The starting design is an antibody Fv modelled against a DUF134 domain-containing protein from a Candidatus Helarchaeota archaeon. Its three heavy-chain CDRs, together with light CDR-L1 and CDR-L3, sit over a helical patch and the neighbouring N-terminal region of the target.

Target sequence: MPRGYRWCKGGRKRGRGRPCFYRNISKIPKAEGFIPIESKRFSSPSSSEESILVNEPIYVYLDELEAMRLVDGENLTQDEAGALMGISRGSIWRLLQSGRRKLIIAIFEKREIRIPFDELEDNNKSESIIT

Starting design: VH: EVQLVQSGGDLVQPGGSLRLSCAVSGFTFDLPIDTWVRQAPGRGLEWVSLILYNGVKNYADSVKGRFTISRDNSKNTLYLQMNSLRVEDTAVYYCARNSPESYPRVRLAYWGQGTLVTVSS VL: DIQMTQSPSALSASVGDRVTITCQASQDINKKLNWYQQKPGKAPKLLIYDASNLQTGVPSRFSGGGSGTDFTFTISSLQPEDIATYYCHQGSILSSTFGQGTKVELK

All structures and binding outcomes here are computed, not measured. Numbering runs sequentially along each chain, and residues marked heavy or light belong to the binder.

At the outset, heavy Tyr53, Tyr103 and Pro104 gather around target Leu84 with light Ile93. Heavy Asn54 hydrogen-bonds to target Asn24 and the backbone of target Ala83 and Leu84, while light Lys32 forms a salt bridge with target Glu80.

The first candidate pairs heavy p.Thr28Asn with heavy p.Tyr103Phe, and its predicted effect on binding is favorable. In CDR-H3, heavy Phe103 gives up the tyrosine's hydrogen bond to target Ser26 but still lies against target Ser26 and Leu84, suggesting that the ring matters more than the hydroxyl. Heavy position 28, in CDR-H1, merely trades a glancing contact with target Met1 for one with Arg3. Both changes enter the parent sequence.

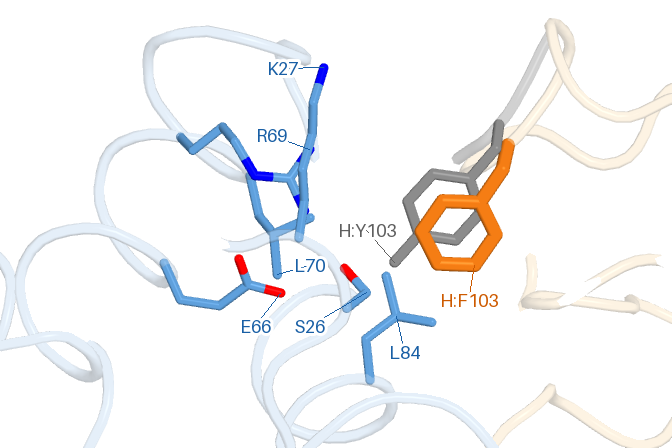
Heavy p.Tyr103Phe near target Ser26, Leu70 and Leu84, with the old side chain gray, the new one orange and target residues blue. In every panel, a dashed line is a polar contact in that particular model; the text counts only contacts that most of the models share.

Heavy p.Phe103Pro with light p.Ile93Tyr is expected to make the binder stick far less tightly. In the parent sequence, heavy Phe103 covers target Ser26 and Leu84, and light Ile93 in CDR-L3 rests on target Glu80 and Leu84. The candidate cannot be placed reliably on the target. Removing one ring and crowding in another may spoil the fit around that leucine, and neither change is kept.

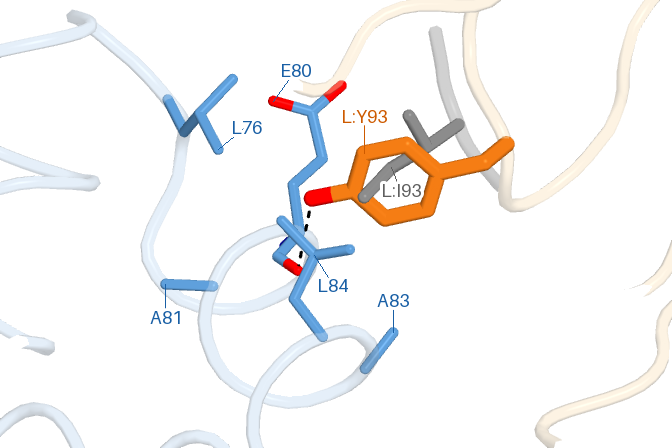
Light p.Ile93Tyr beside target Leu76, Glu80 and Leu84.

For heavy p.Asp30Ser with heavy p.Gly55Val, computed affinity falls steeply from the parent sequence. Heavy Asp30 in CDR-H1 originally leans on target Asn124, and heavy Gly55 in CDR-H2 grazes target Pro2. No trustworthy arrangement emerges to show the new contacts. Glycine allows backbone turns that valine resists, so a distorted CDR-H2 is one possibility.

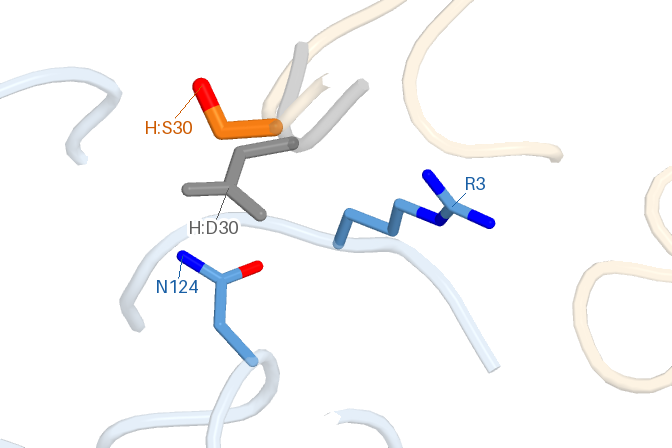
Heavy p.Asp30Ser, overlaid on the parent's pose, near target Arg3 and Asn124.

Given heavy p.Tyr53Phe and heavy p.Phe103Tyr, the binder is predicted to bind much less strongly. Heavy Tyr53 in CDR-H2 bridges two parts of the target: it nestles against Arg3, Gly4, Ser26 and Leu84, makes a main-chain hydrogen bond with Arg3, and bonds to the Leu84 backbone. Phenylalanine retains only the packing on target Arg3 and Ser26. Heavy Leu52 also leaves target Ala83, and heavy Asn54 loses its bond to target Asn24. Heavy Tyr103 regains its bond to target Ser26, apparently without compensating.

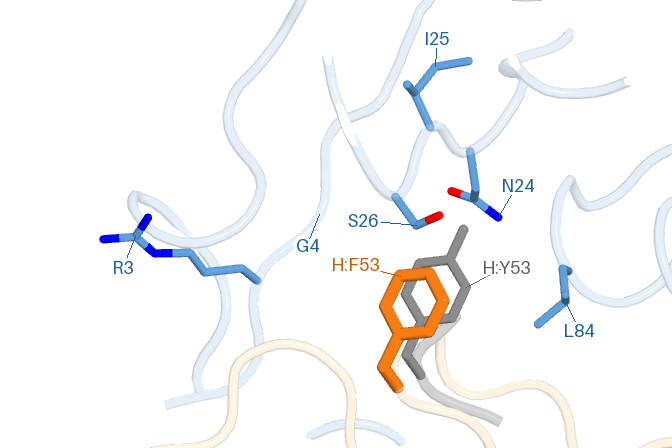
Heavy p.Tyr53Phe among target Arg3, Gly4, Ser26 and Leu84.

With heavy p.Leu31Pro and heavy p.Tyr53Leu, the modelled interaction loses a great deal of strength. The parent's heavy Leu31, in CDR-H1, shares target Ser26 with heavy Tyr53, but this candidate has no dependable binding geometry. Leucine lacks tyrosine's reach and hydroxyl, and proline may bend CDR-H1, so either could be responsible.

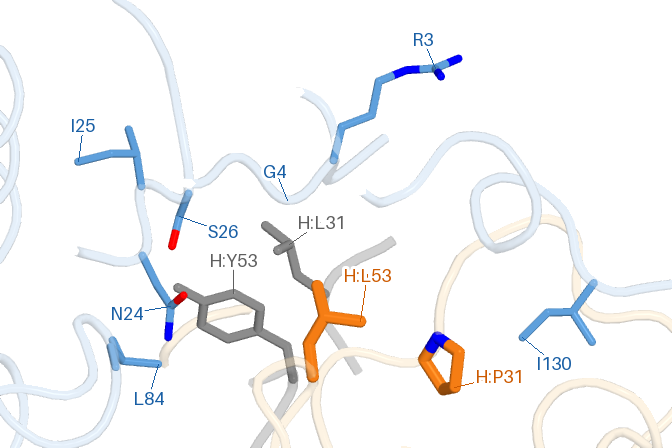
Heavy p.Tyr53Leu and p.Leu31Pro with target Arg3, Ser26 and Leu84.

The predicted effect of heavy p.Asp30Glu with heavy p.Tyr53His is strongly unfavorable. The longer heavy Glu30 gains a salt bridge, packing and a main-chain hydrogen bond with target Arg3. Heavy His53, however, replaces the tyrosine's whole network with a bond to target Ser26, and heavy Leu52 and Asn54 lose their hold on target Ala83. New contacts near the target's N-terminus seem a poor exchange for the CDR-H2 grip.

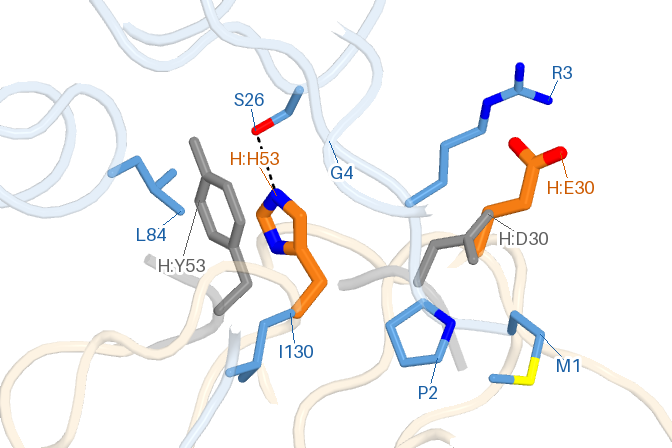
Heavy p.Tyr53His and p.Asp30Glu with target Pro2, Arg3, Ser26 and Leu84.

Heavy p.Tyr53Lys with light p.Leu94Ile makes for a far looser predicted hold. Light Leu94, in CDR-L3, lies along target Asp79 and Glu80 in the parent sequence, while the candidate's placement is too uncertain to read. A flexible, charged lysine is probably a poor substitute for a ring beside target Leu84, although isoleucine's different branching may also contribute.

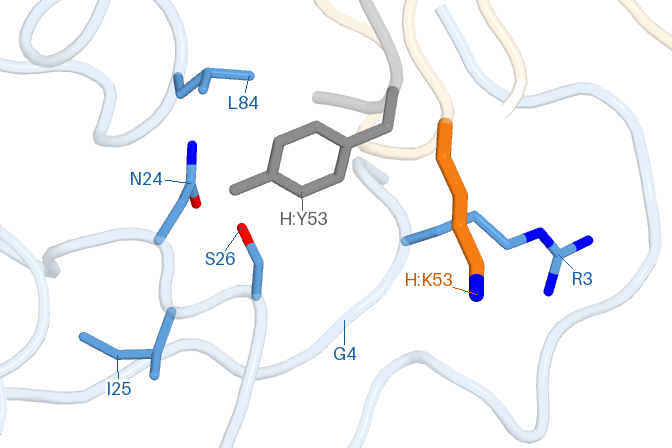
Heavy p.Tyr53Lys near target Arg3, Gly4, Ser26 and Leu84.

For heavy p.Asp30Ser with light p.Ser92Gly, computed affinity improves on the parent sequence. Heavy Ser30 only brushes target Arg3, Gly4 and Asn124, where aspartate rested on Asn124. Light Gly92, in CDR-L3, gives up serine's hydrogen bond to target Glu80. These thinner contacts do not explain the gain. Both changes are carried forward, and the result points to heavy p.Gly55Val as the likelier problem in the earlier pairing.

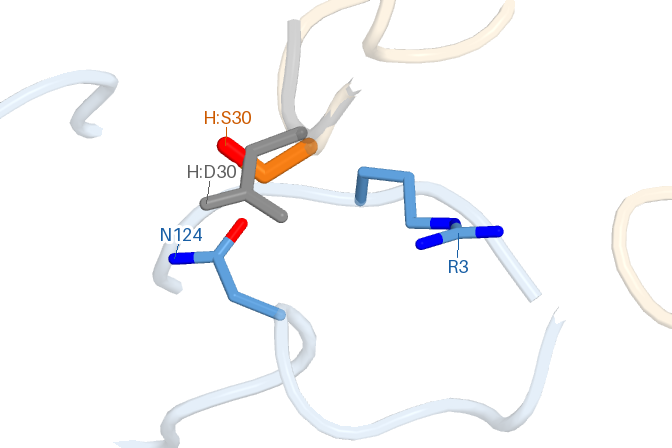
Heavy p.Asp30Ser beside target Arg3 and Asn124.

If the new parent sequence takes heavy p.Tyr53Phe and heavy p.Arg105Tyr, it is expected to bind less strongly. Heavy Tyr105 in CDR-H3 preserves arginine's hydrogen bond to the target Glu74 backbone and adds contact with target Leu76. Heavy Phe53 keeps the tyrosine's packing this time, yet again lacks its hydrogen bonds to target Arg3 and Leu84. That suggests a ring alone is insufficient here, though the partner change prevents a clean assignment.

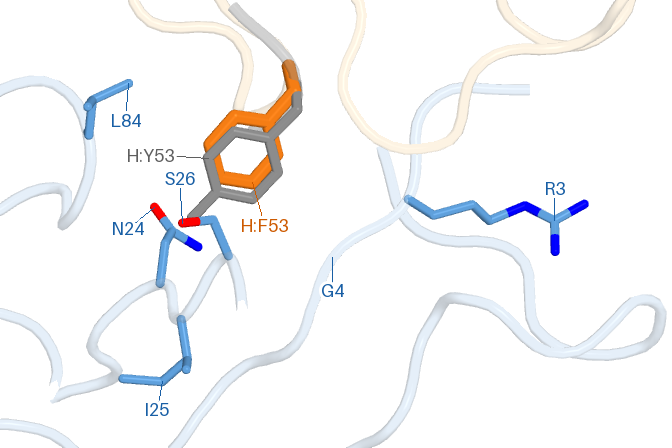
Heavy p.Tyr53Phe with target Arg3, Gly4, Ser26 and Leu84 around it.

The modelled interaction of the candidate carrying heavy p.Asn54Leu and heavy p.Arg105Lys weakens sharply. Heavy Leu54 in CDR-H2 touches target Asn24 and Met85 but cannot reproduce the amide's hydrogen bonds to target Asn24, Ala83 and Leu84. Heavy Lys105 loses the backbone bond to target Glu74. Heavy Pro104 gains packing on target Leu70 and Leu84 as heavy Tyr53 loses its own on Leu84, so extra hydrophobic contact appears not to replace the polar anchors.

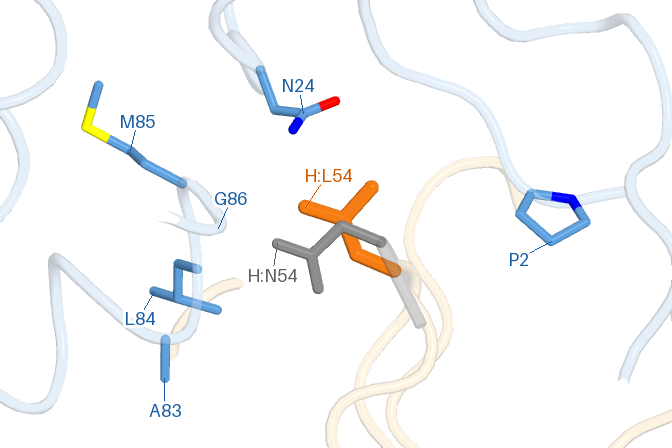
Heavy p.Asn54Leu beside target Asn24, Ala83, Leu84 and Met85.

Heavy p.Gly26Phe with heavy p.Asn28Thr has essentially no predicted effect on binding. Heavy position 26 in CDR-H1 makes no lasting target contact with either residue, while heavy Thr28 settles against target Ile130, which asparagine only skims. The parent sequence stays. Restoring threonine at little apparent cost hints that heavy Phe103 mattered more in the first candidate.

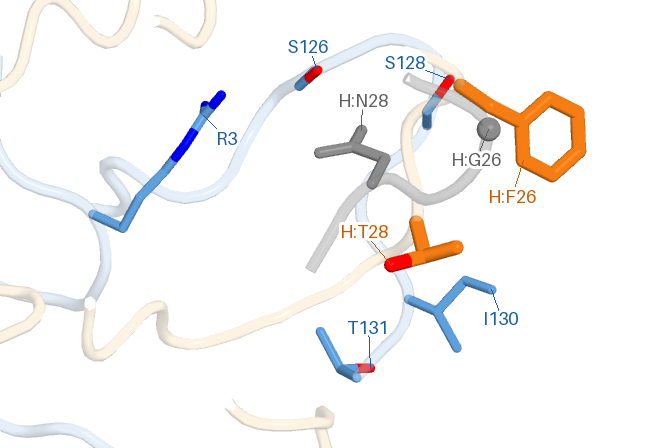
Heavy p.Asn28Thr and p.Gly26Phe with target Arg3, Ser128 and Ile130.

Heavy p.Tyr53Gln with light p.Leu94Pro is predicted to leave the binder sticking much less tightly. No convincing complex is available to compare with the parent's contacts. Glutamine can hydrogen-bond but offers no aromatic face to target Arg3 and Leu84, and proline may reshape CDR-L3 where leucine meets target Asp79 and Glu80.

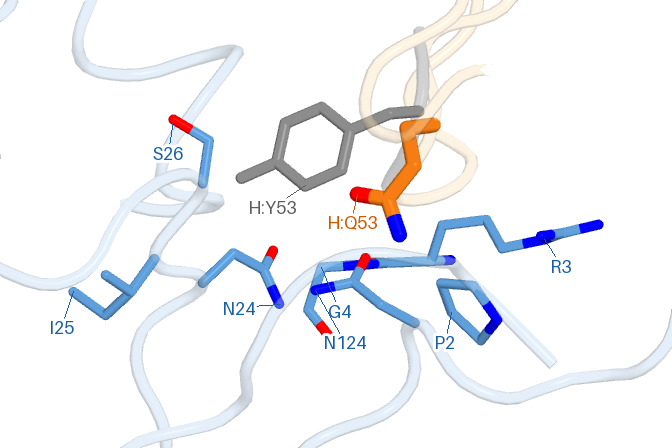
Heavy p.Tyr53Gln, overlaid on the parent's pose, near target Arg3, Gly4, Asn24 and Ser26.

With heavy p.Ser30Glu and heavy p.Leu31Gln, computed affinity shows a large decline. Heavy Glu30 engages target Arg3 more closely than serine does, and heavy Gln31 swaps leucine's packing on target Ser26 for bonds to the backbone of target Arg3 and Ser26. The binder shifts, bringing light Asn30 onto target Asn75 while heavy Tyr53 leaves target Leu84 and heavy Leu52 leaves target Ala83. Again, gains in CDR-H1 seem to come at the expense of CDR-H2.

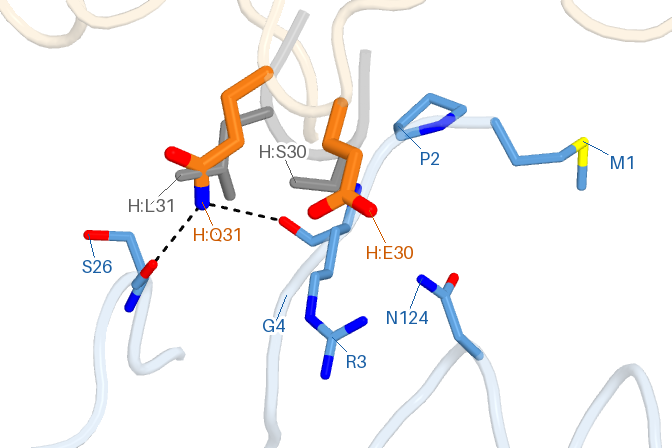
Heavy p.Ser30Glu and p.Leu31Gln near target Arg3, Gly4 and Ser26.

Given heavy p.Leu52Pro and light p.Asn30Lys, the binder is expected to bind less strongly. Light position 30, in CDR-L1, stays at the fringe of target Asn75 either way. Heavy Pro52 in CDR-H2 keeps contact with target Leu84 but loses Ala83. Despite some gains elsewhere, heavy Tyr53 no longer rests on target Leu84 and heavy Asn54 loses its bond to target Asn24, consistent with proline disturbing the loop. Neither change is kept.

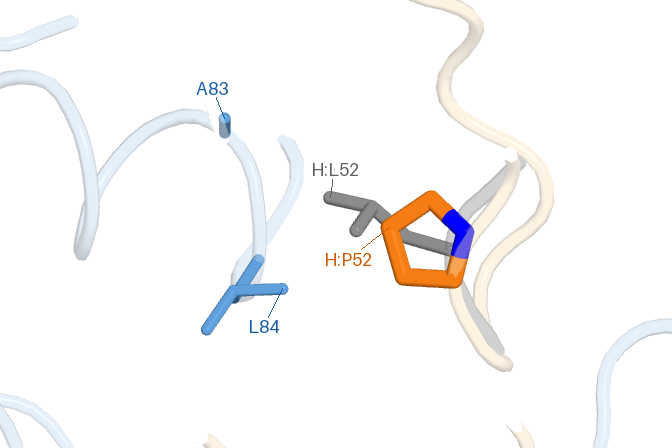
Heavy p.Leu52Pro beside target Ala83 and Leu84.

The best design overall therefore carries heavy p.Thr28Asn, p.Asp30Ser and p.Tyr103Phe, plus light p.Ser92Gly. Its predicted binding is far better than that of the starting design, with moderate confidence in the modelled interface.

Final design: VH: EVQLVQSGGDLVQPGGSLRLSCAVSGFNFSLPIDTWVRQAPGRGLEWVSLILYNGVKNYADSVKGRFTISRDNSKNTLYLQMNSLRVEDTAVYYCARNSPESFPRVRLAYWGQGTLVTVSS VL: DIQMTQSPSALSASVGDRVTITCQASQDINKKLNWYQQKPGKAPKLLIYDASNLQTGVPSRFSGGGSGTDFTFTISSLQPEDIATYYCHQGGILSSTFGQGTKVELK

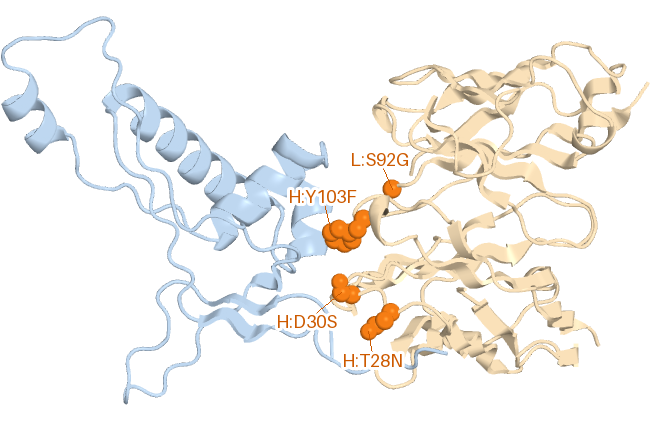
The whole final complex, with the target pale blue, the binder pale orange and side chains that differ from the start as orange spheres.

The predictions favor a binder that surrounds target Leu84 with hydrophobic side chains while hydrogen-bonding to the nearby backbone. Since every change comes paired, individual preferences remain inferences. CDR-H2 appears central, with leucine at heavy 52, tyrosine's ring and hydroxyl at heavy 53, and asparagine's amide at heavy 54. Around it, the favored design has phenylalanine at heavy 103, proline at heavy 104 and arginine at heavy 105 reaching the target Glu74 backbone. Aliphatic light Ile93 and Leu94 lie against target Glu80, whose charge is met by light Lys32. Small residues suit heavy 30 and light 92.

The predictions argue against replacing heavy Tyr53, introducing prolines into the contact loops, putting valine at heavy 55, or adding CDR-H1 bonds to target Arg3 at the cost of the hold on target Ala83 and Leu84.